# Shaping a Minibinder for the Head Tail Connector Protein

A cysteine at the end of a helix, just after a glutamate and a lysine, marks one edge of this site on the Head Tail Connector Protein. Beside it runs another helix, where leucines and isoleucines lie among charged residues. A 79-residue minibinder lays its three-stranded sheet across this surface.

Target sequence: MIDVSETLLKQFKDKLHILHDDEDDNLKRLLSFSYSVLCEKCGFFDIENNEQGKSLVFERARYEYNDKLEYFDINFLGEISSLLIRLEKERRTETSED

Starting binder: GPKFYTEEEAKEIAREALRVIKELRKDQNWSLRPTLIPLEKEGDKVDYNALVAGVNEKGEEFATVYTMDQLIQLIKENQ

In silico complex, binder last:
Amino acid sequence: MIDVSETLLKQFKDKLHILHDDEDDNLKRLLSFSYSVLCEKCGFFDIENNEQGKSLVFERARYEYNDKLEYFDINFLGEISSLLIRLEKERRTETSED
Amino acid sequence: GPKFYTEEEAKEIAREALRVIKELRKDQNWSLRPTLIPLEKEGDKVDYNALVAGVNEKGEEFATVYTMDQLIQLIKENQ
Repeated sequence: MIDVSETLLKQFKDKLHILHDDEDDNLKRLLSFSYSVLCEKCGFFDIENNEQGKSLVFERARYEYNDKLEYFDINFLGEISSLLIRLEKERRTETSED
Repeated sequence: GPKFYTEEEAKEIAREALRVIKELRKDQNWSLRPTLIPLEKEGDKVDYNALVAGVNEKGEEFATVYTMDQLIQLIKENQ
């Protein structure tokens, strides 16, 4: 779970074309929860330094915001797999003993 | 067998199947991760598939989707 920065929230609102601030607390909760779920599914990543992971977090949050969450995993199976494999590759190179 | 499982039941089946998959592939040193994919809900239970994906020490990739029945069969065949 993360504290969602105002910058991250702004990026998400821009993606969804949300121009008001009335739902900001709810949007932050959606983003924070979606990040936690994707880290569980794919492995840890820093949302501020992983555009692939950030994009997937935004898509999951958008699906939940639009009451379509039951379709997210099926529709993004390939993207979830790709992120998972990339993170596993990064983890393996980080275990370099040199 | 049953089609619908609680999340905890499905996670346990996936963990056990993952142990079997890793054992069958142990000479390749695979890092694999199971991810549950909810399909259909019946009360408090869900019909899941599981994505098992990862990479080995040579950088070869694996990504396969299993039904719960396929995972259970894999466990049974390797007891």

Every structure and binding outcome here is a prediction drawn from a modeled interface, not a measurement. Each candidate mutates the incumbent, the best binder so far, and is compared with it.

## Candidate 1

Q: Binder Leu36 hydrogen-bonds through its backbone to target Lys41, and binder Ala53 rests on target Leu84. What does L36Q/A53L do?

A: The pair is predicted to diminish binding sharply, and no reliable binding arrangement emerges. Leucine may overfill the space against Leu84, but glutamine could also be responsible.

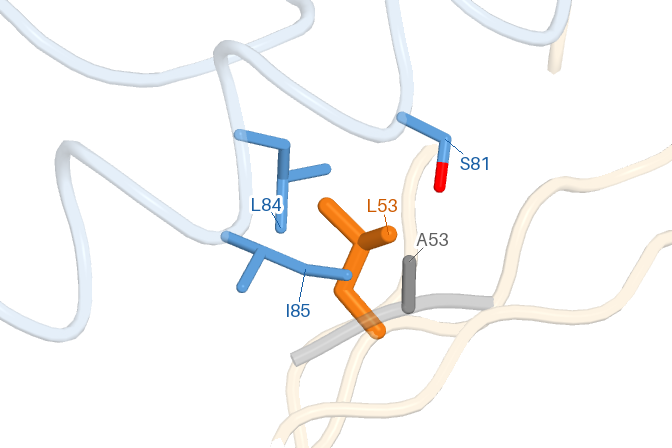
A53L, overlaid on the earlier pose near target Ser81, Leu84 and Ile85, with the old side chain gray, the new one orange and target residues blue. In every panel, a dashed line is a polar contact in that particular model; the text counts only contacts that most of the models share.

## Candidate 2

Q: Ser31, on the binder's first strand, lies against target Glu88 and hydrogen-bonds to target Arg92. How does S31T fare?

A: It is predicted to diminish binding. Threonine hydrogen-bonds to both residues, and binder Val55 gains a backbone bond to Arg92. However, binder Lys11 loses its salt bridge to target Glu40, and binder Thr35 and Leu36 lose hydrogen bonds to target Lys41. The added methyl may shift the sheet, helping one edge at the other's expense.

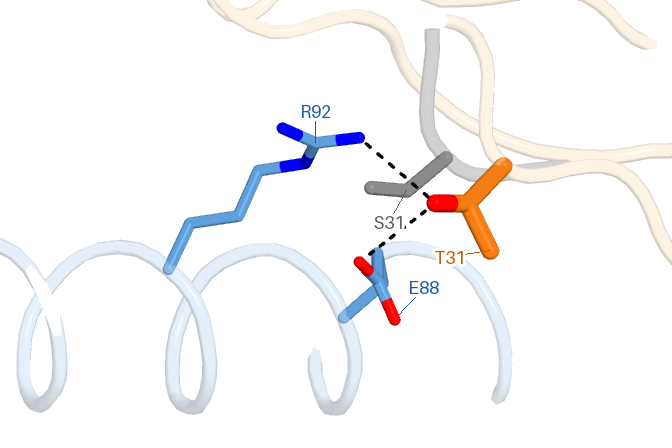
S31T beside target Glu88 and Arg92.

## Candidate 3

Q: Glu57, in a binder loop, only grazes target Arg92. What comes of E57N?

A: Predicted binding is essentially unchanged, and the incumbent stays. Asparagine is just as marginal a neighbor to Arg92, suggesting that the glutamate's charge contributes little.

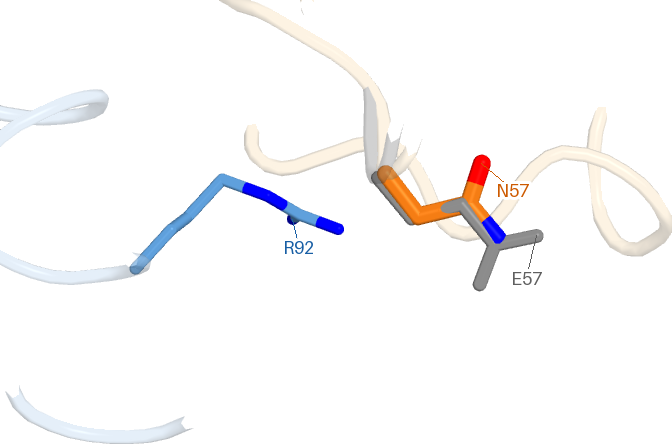
E57N near target Arg92.

## Candidate 4

Q: Ile37, on the binder's first strand, sits against target Asp73 and Leu77. What happens with I37F?

A: The mutation is predicted to diminish binding. The ring keeps both partners and reaches target Ile80, but binder Pro38 loses touch with Asp73. The extra bulk may prop the end of the strand away from the target.

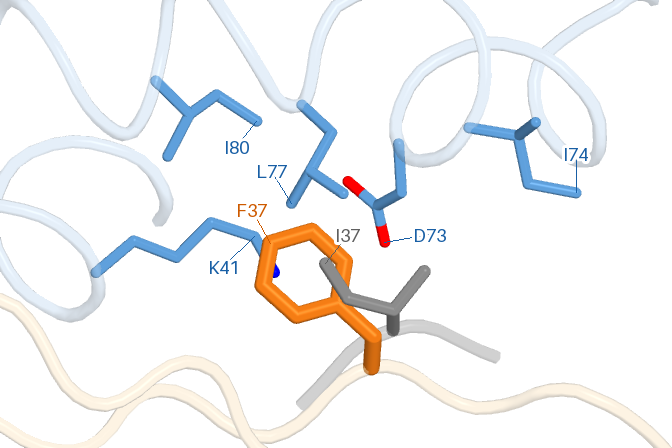
I37F among target Lys41, Asp73, Ile74, Leu77 and Ile80.

## Candidate 5

Q: Val55, on the binder's second strand, leans on target Glu88 and Lys89. What is the effect of V55Y?

A: Tyrosine is predicted to diminish binding greatly, leaving the binder without a convincing placement. The sheet probably lies too close to the target helix here to admit a larger side chain.

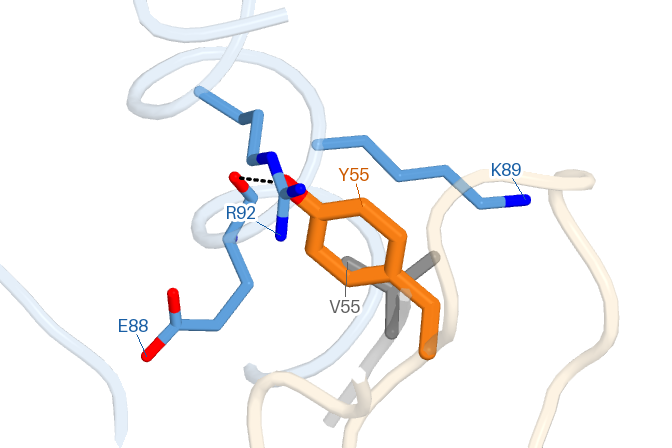
V55Y with target Glu88, Lys89 and Arg92.

## Candidate 6

Q: Binder Leu36 bonds through its backbone to target Lys41, while binder Leu51 covers target Leu77 and Ser81. How does L36K/L51M perform?

A: Together they are predicted to diminish binding severely, and the modeled complex is too uncertain to read. Lysine might be repelled by Lys41, or flexible methionine might fit less snugly than leucine. The two effects cannot be separated.

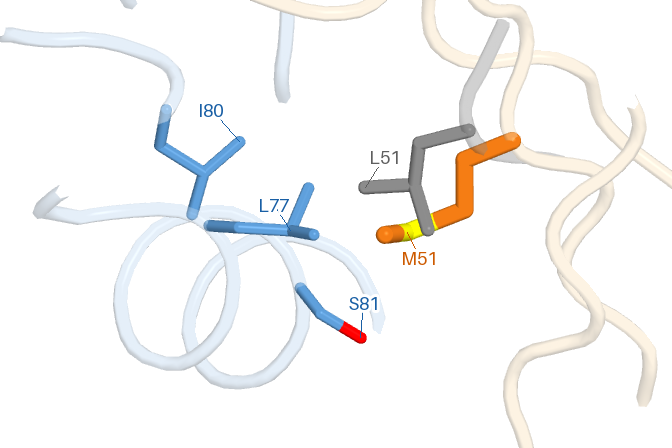
L51M, overlaid on the earlier pose near target Leu77, Ile80 and Ser81.

## Candidate 7

Q: Binder Leu51 contacts target Leu77 and Ser81, and Gly59, on the binder's third strand, just brushes target Lys89. What follows from L51H/G59D?

A: This combination is predicted to diminish binding. Histidine keeps Leu77 but loses Ser81, while aspartate meets Lys89 and forms a salt bridge with target Arg92. Binder Asn29 and Ser31 lose their hydrogen bonds to Arg92, and binder Thr35 loses its bond to target Lys41, despite added packing by Thr35 and Ile37. The new bridge may draw Arg92 from its former partners, or polar histidine may suit the greasy patch poorly.

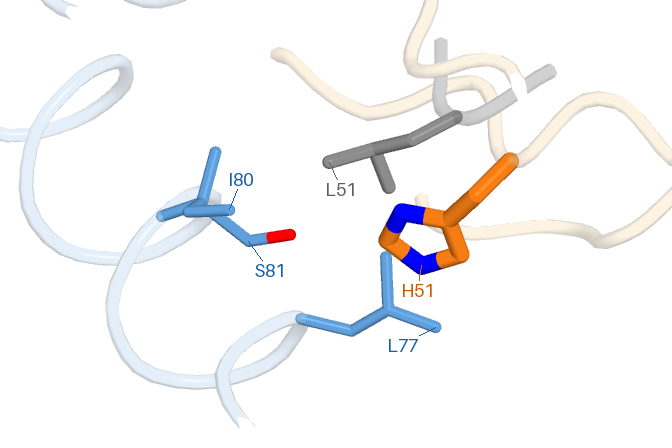
L51H facing target Leu77, Ile80 and Ser81.

## Candidate 8

Q: Binder Ser31 touches target Glu88 and hydrogen-bonds to target Arg92. Where does S31K lead?

A: Lysine is predicted to diminish binding steeply, with no dependable docking. It could in principle pair with Glu88, but it also brings positive charge near Arg92. Given threonine's result, this spot probably favors serine's small size.

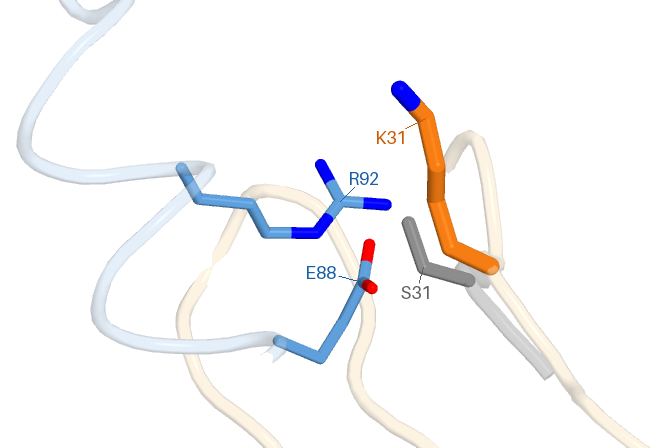
S31K next to target Glu88 and Arg92.

## Candidate 9

Q: Binder Arg33 hydrogen-bonds to the backbone of target Glu40 and lies over target Cys42 and Leu84, close to the like charge of target Arg91. Binder Ala53 also touches Leu84. What does R33E/A53I bring?

A: The pair is predicted to diminish binding drastically, and the binder finds no trustworthy position. Glutamate would remove the repulsion from Arg91, but it cannot donate arginine's hydrogen bond and brings negative charge toward target Glu40 and Glu88. Isoleucine may separately crowd Leu84.

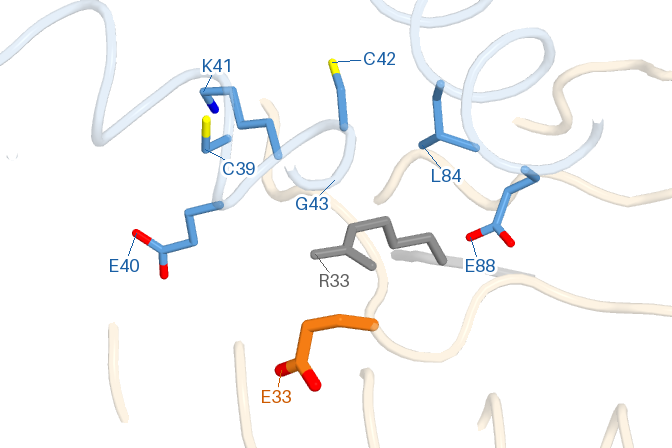
R33E, overlaid on the earlier pose near target Cys39, Glu40, Lys41, Cys42, Gly43, Leu84 and Glu88.

## Candidate 10

Q: Binder Val55 nestles against target Glu88 and Lys89. How does V55I compare?

A: Isoleucine is predicted to diminish binding by a wide margin, and no clear complex forms in the model. It adds just one carbon yet fares much like tyrosine, which suggests a very tight fit.

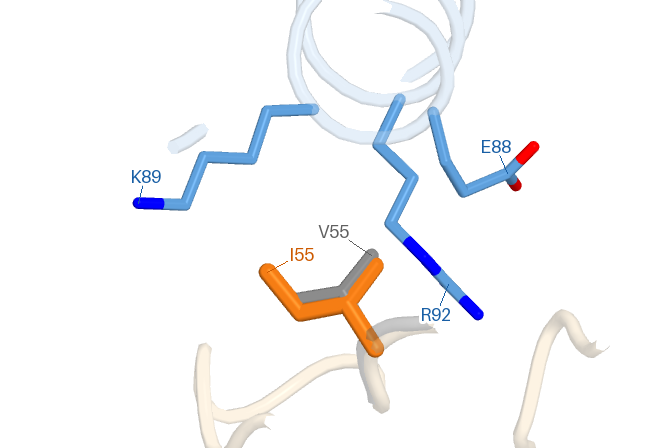
V55I alongside target Glu88, Lys89 and Arg92.

## Candidate 11

Q: Val65, on the binder's third strand, touches target Leu77. What does V65E change?

A: It is predicted to diminish binding. Glutamate still reaches Leu77, but binder Pro38 slips off target Asp73. A carboxylate is likely a poorer companion for leucine than valine's hydrocarbon is.

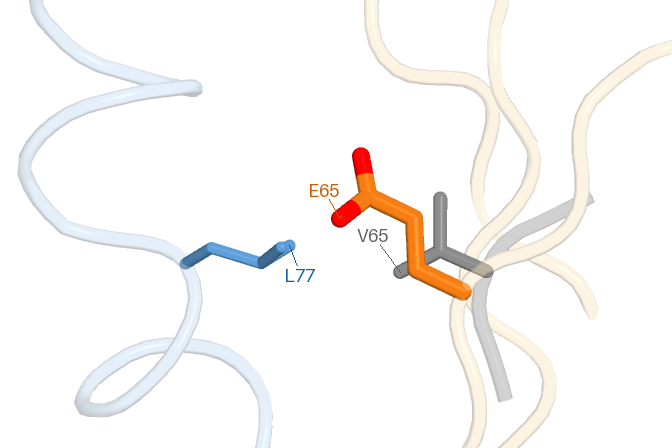
V65E against target Leu77.

## Candidate 12

Q: Lys11, on the binder's first helix, forms a salt bridge with target Glu40, and binder Glu57 skims target Arg92. What results from K11E/E57D?

A: These mutations are predicted to diminish binding. Glu11 makes no lasting contact with the target, and Asp57 remains at the fringe of Arg92. The broken salt bridge is the likelier cause, though this pair alone cannot establish that.

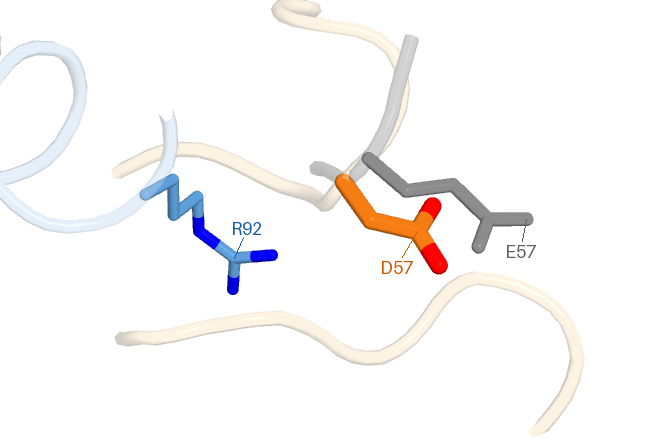
E57D close to target Arg92.

## Candidate 13

Q: What does K11E do alone, at the binder lysine that pairs with target Glu40?

A: By itself it is predicted to diminish binding, and Glu11 again finds no stable partner. The charge reversal is enough to account for the previous result, probably because an attraction to Glu40 becomes a repulsion.

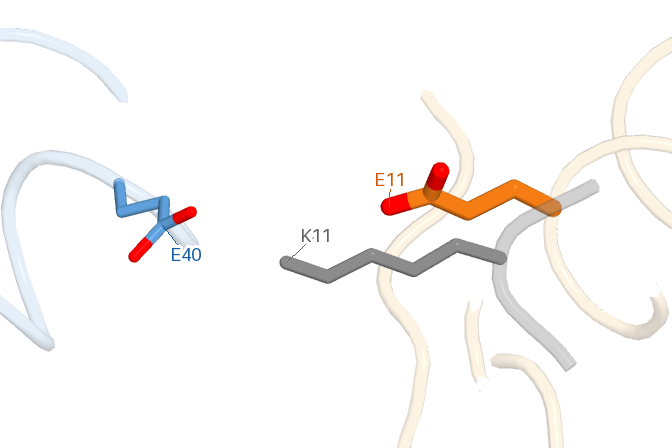
K11E opposite target Glu40.

## Candidate 14

Q: Asp47 sits in a binder loop, with no sustained target contact. How does D47P turn out?

A: Proline is predicted to boost binding greatly, and this candidate becomes the incumbent. Pro47 makes no lasting contact either, so the interface offers no direct explanation. Its ring restricts the backbone and may steady the loop leading into the second strand.

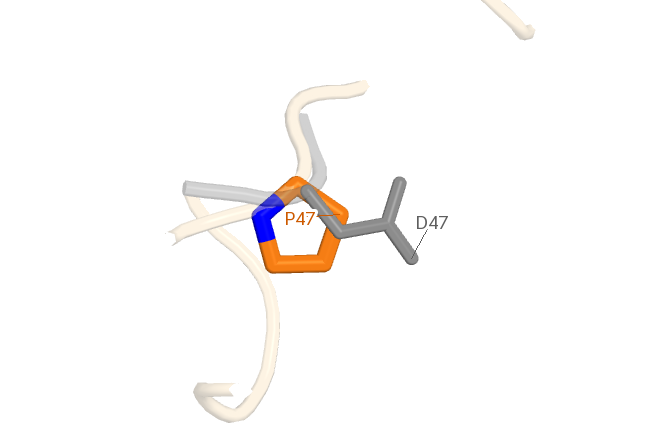
D47P, with no target residue near enough to draw.

## Candidate 15

Q: Binder Leu36 makes its backbone bond to target Lys41, and binder Ile37 rests on target Asp73 and Leu77. With Pro47 in place, what does L36F/I37L do?

A: The pair is predicted to diminish binding heavily, giving no credible bound structure. Isoleucine branches close to the backbone, which suits strands, so leucine may loosen this segment. The bulkier Phe36 could equally be the cause.

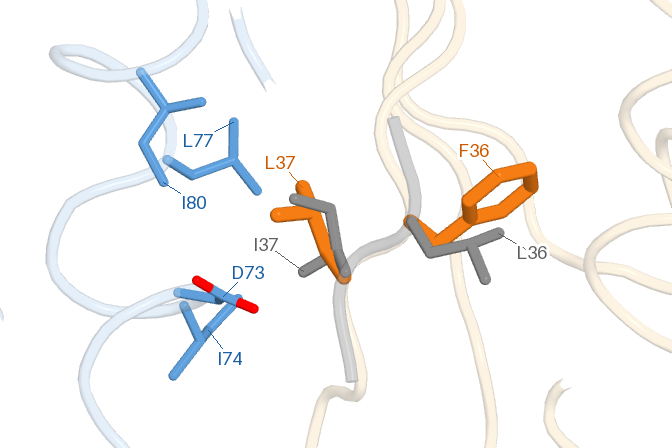
L36F/I37L near target Asp73, Ile74, Leu77 and Ile80.

## Candidate 16

Q: Leu39, in a binder loop, contacts target Ile74, while binder Glu57 scarcely reaches target Arg92. What is the outcome of L39F/E57D?

A: This candidate is predicted to diminish binding substantially. Phenylalanine still meets Ile74, and aspartate now forms a salt bridge with Arg92, but binder Val55 loses its packing against that arginine. As with G59D, the bridge may displace Arg92, though these contacts hardly explain so large a drop.

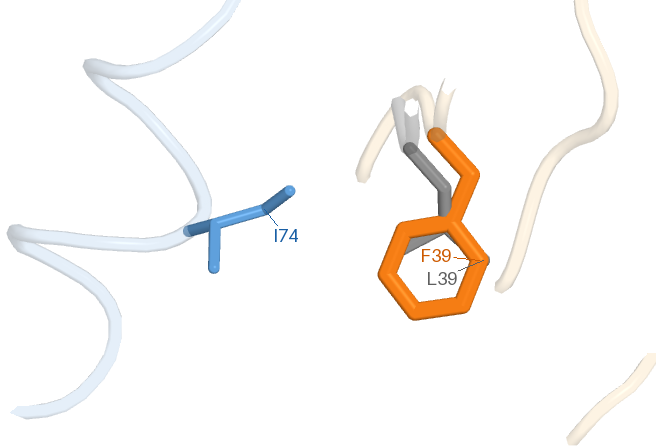
L39F beside target Ile74.

## Candidate 17

Q: Pro34, on the binder's first strand, has no persistent target contact, and Phe62, on its third, only grazes target Ile85. How does P34A/F62M fare?

A: The pair is predicted to boost binding strongly and becomes the incumbent. Ala34 has no steady partner, Met62 merely brushes Ile85, and binder Leu39 loses contact with target Ile74, so direct contacts do not explain the gain. Replacing proline restores a backbone NH and may regularize the strand, while methionine may ease the binder's internal packing. Neither is tested alone.

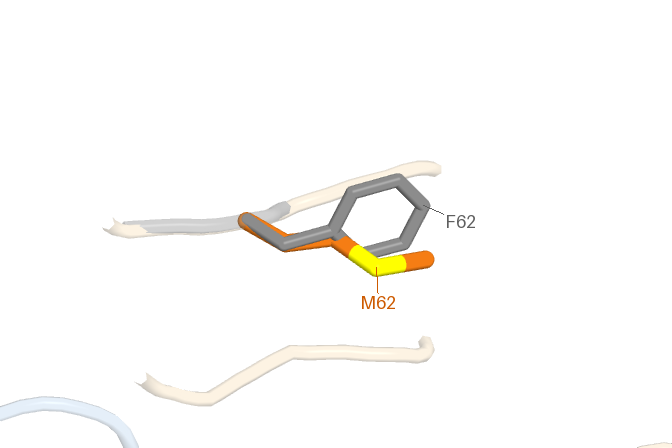
F62M, with no target residue close enough to show.

## What the target wants

The best design overall is candidate 17, which carries P34A/D47P/F62M. It has a confidently modeled interface and is predicted to bind far better than the starting binder.

Final binder: GPKFYTEEEAKEIAREALRVIKELRKDQNWSLRATLIPLEKEGDKVPYNALVAGVNEKGEEMATVYTMDQLIQLIKENQ

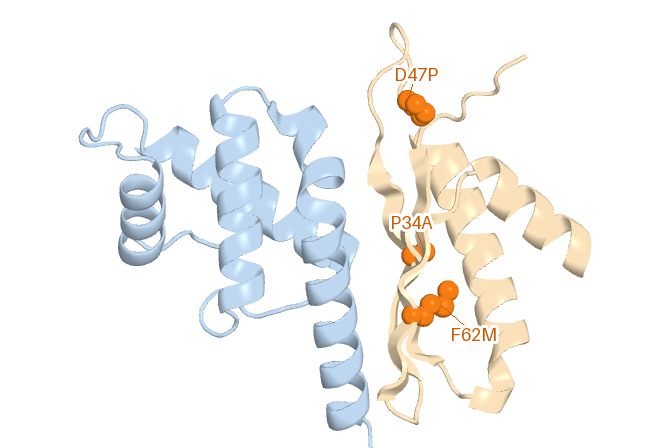
The final complex, with the target pale blue, the binder pale orange and side chains that differ from the start as orange spheres.

At the cysteine edge, the predictions favor a positive Lys11 on the binder opposite target Glu40. Binder Arg33 lies over target Cys42 and Leu84 and bonds to the Glu40 and Lys41 backbone, while binder Thr35 and the Leu36 backbone hold Lys41.

Along the neighboring helix, they favor modest hydrophobic side chains. Binder Ile37, Leu51 and Val65 surround target Leu77, Pro38 meets target Asp73, and Ala53 fits against target Leu84 and Ile85. Farther along, the small Ser31 and Val55 sit against target Glu88 and Arg92, the Asn29 backbone bonds to Arg92, and binder Glu61 pairs with target Lys89.

The predictions disfavor extra bulk at binder positions 31, 37 and 55, and negative charge at 11 and 65. Changes at 33, 36, 39, 51 and 53 also fare poorly, as do new salt bridges to Arg92, but only in paired mutations. The predicted gains come from residues that hardly touch the target, so the favored approach is to preserve the contact face and refine the fold that supports it.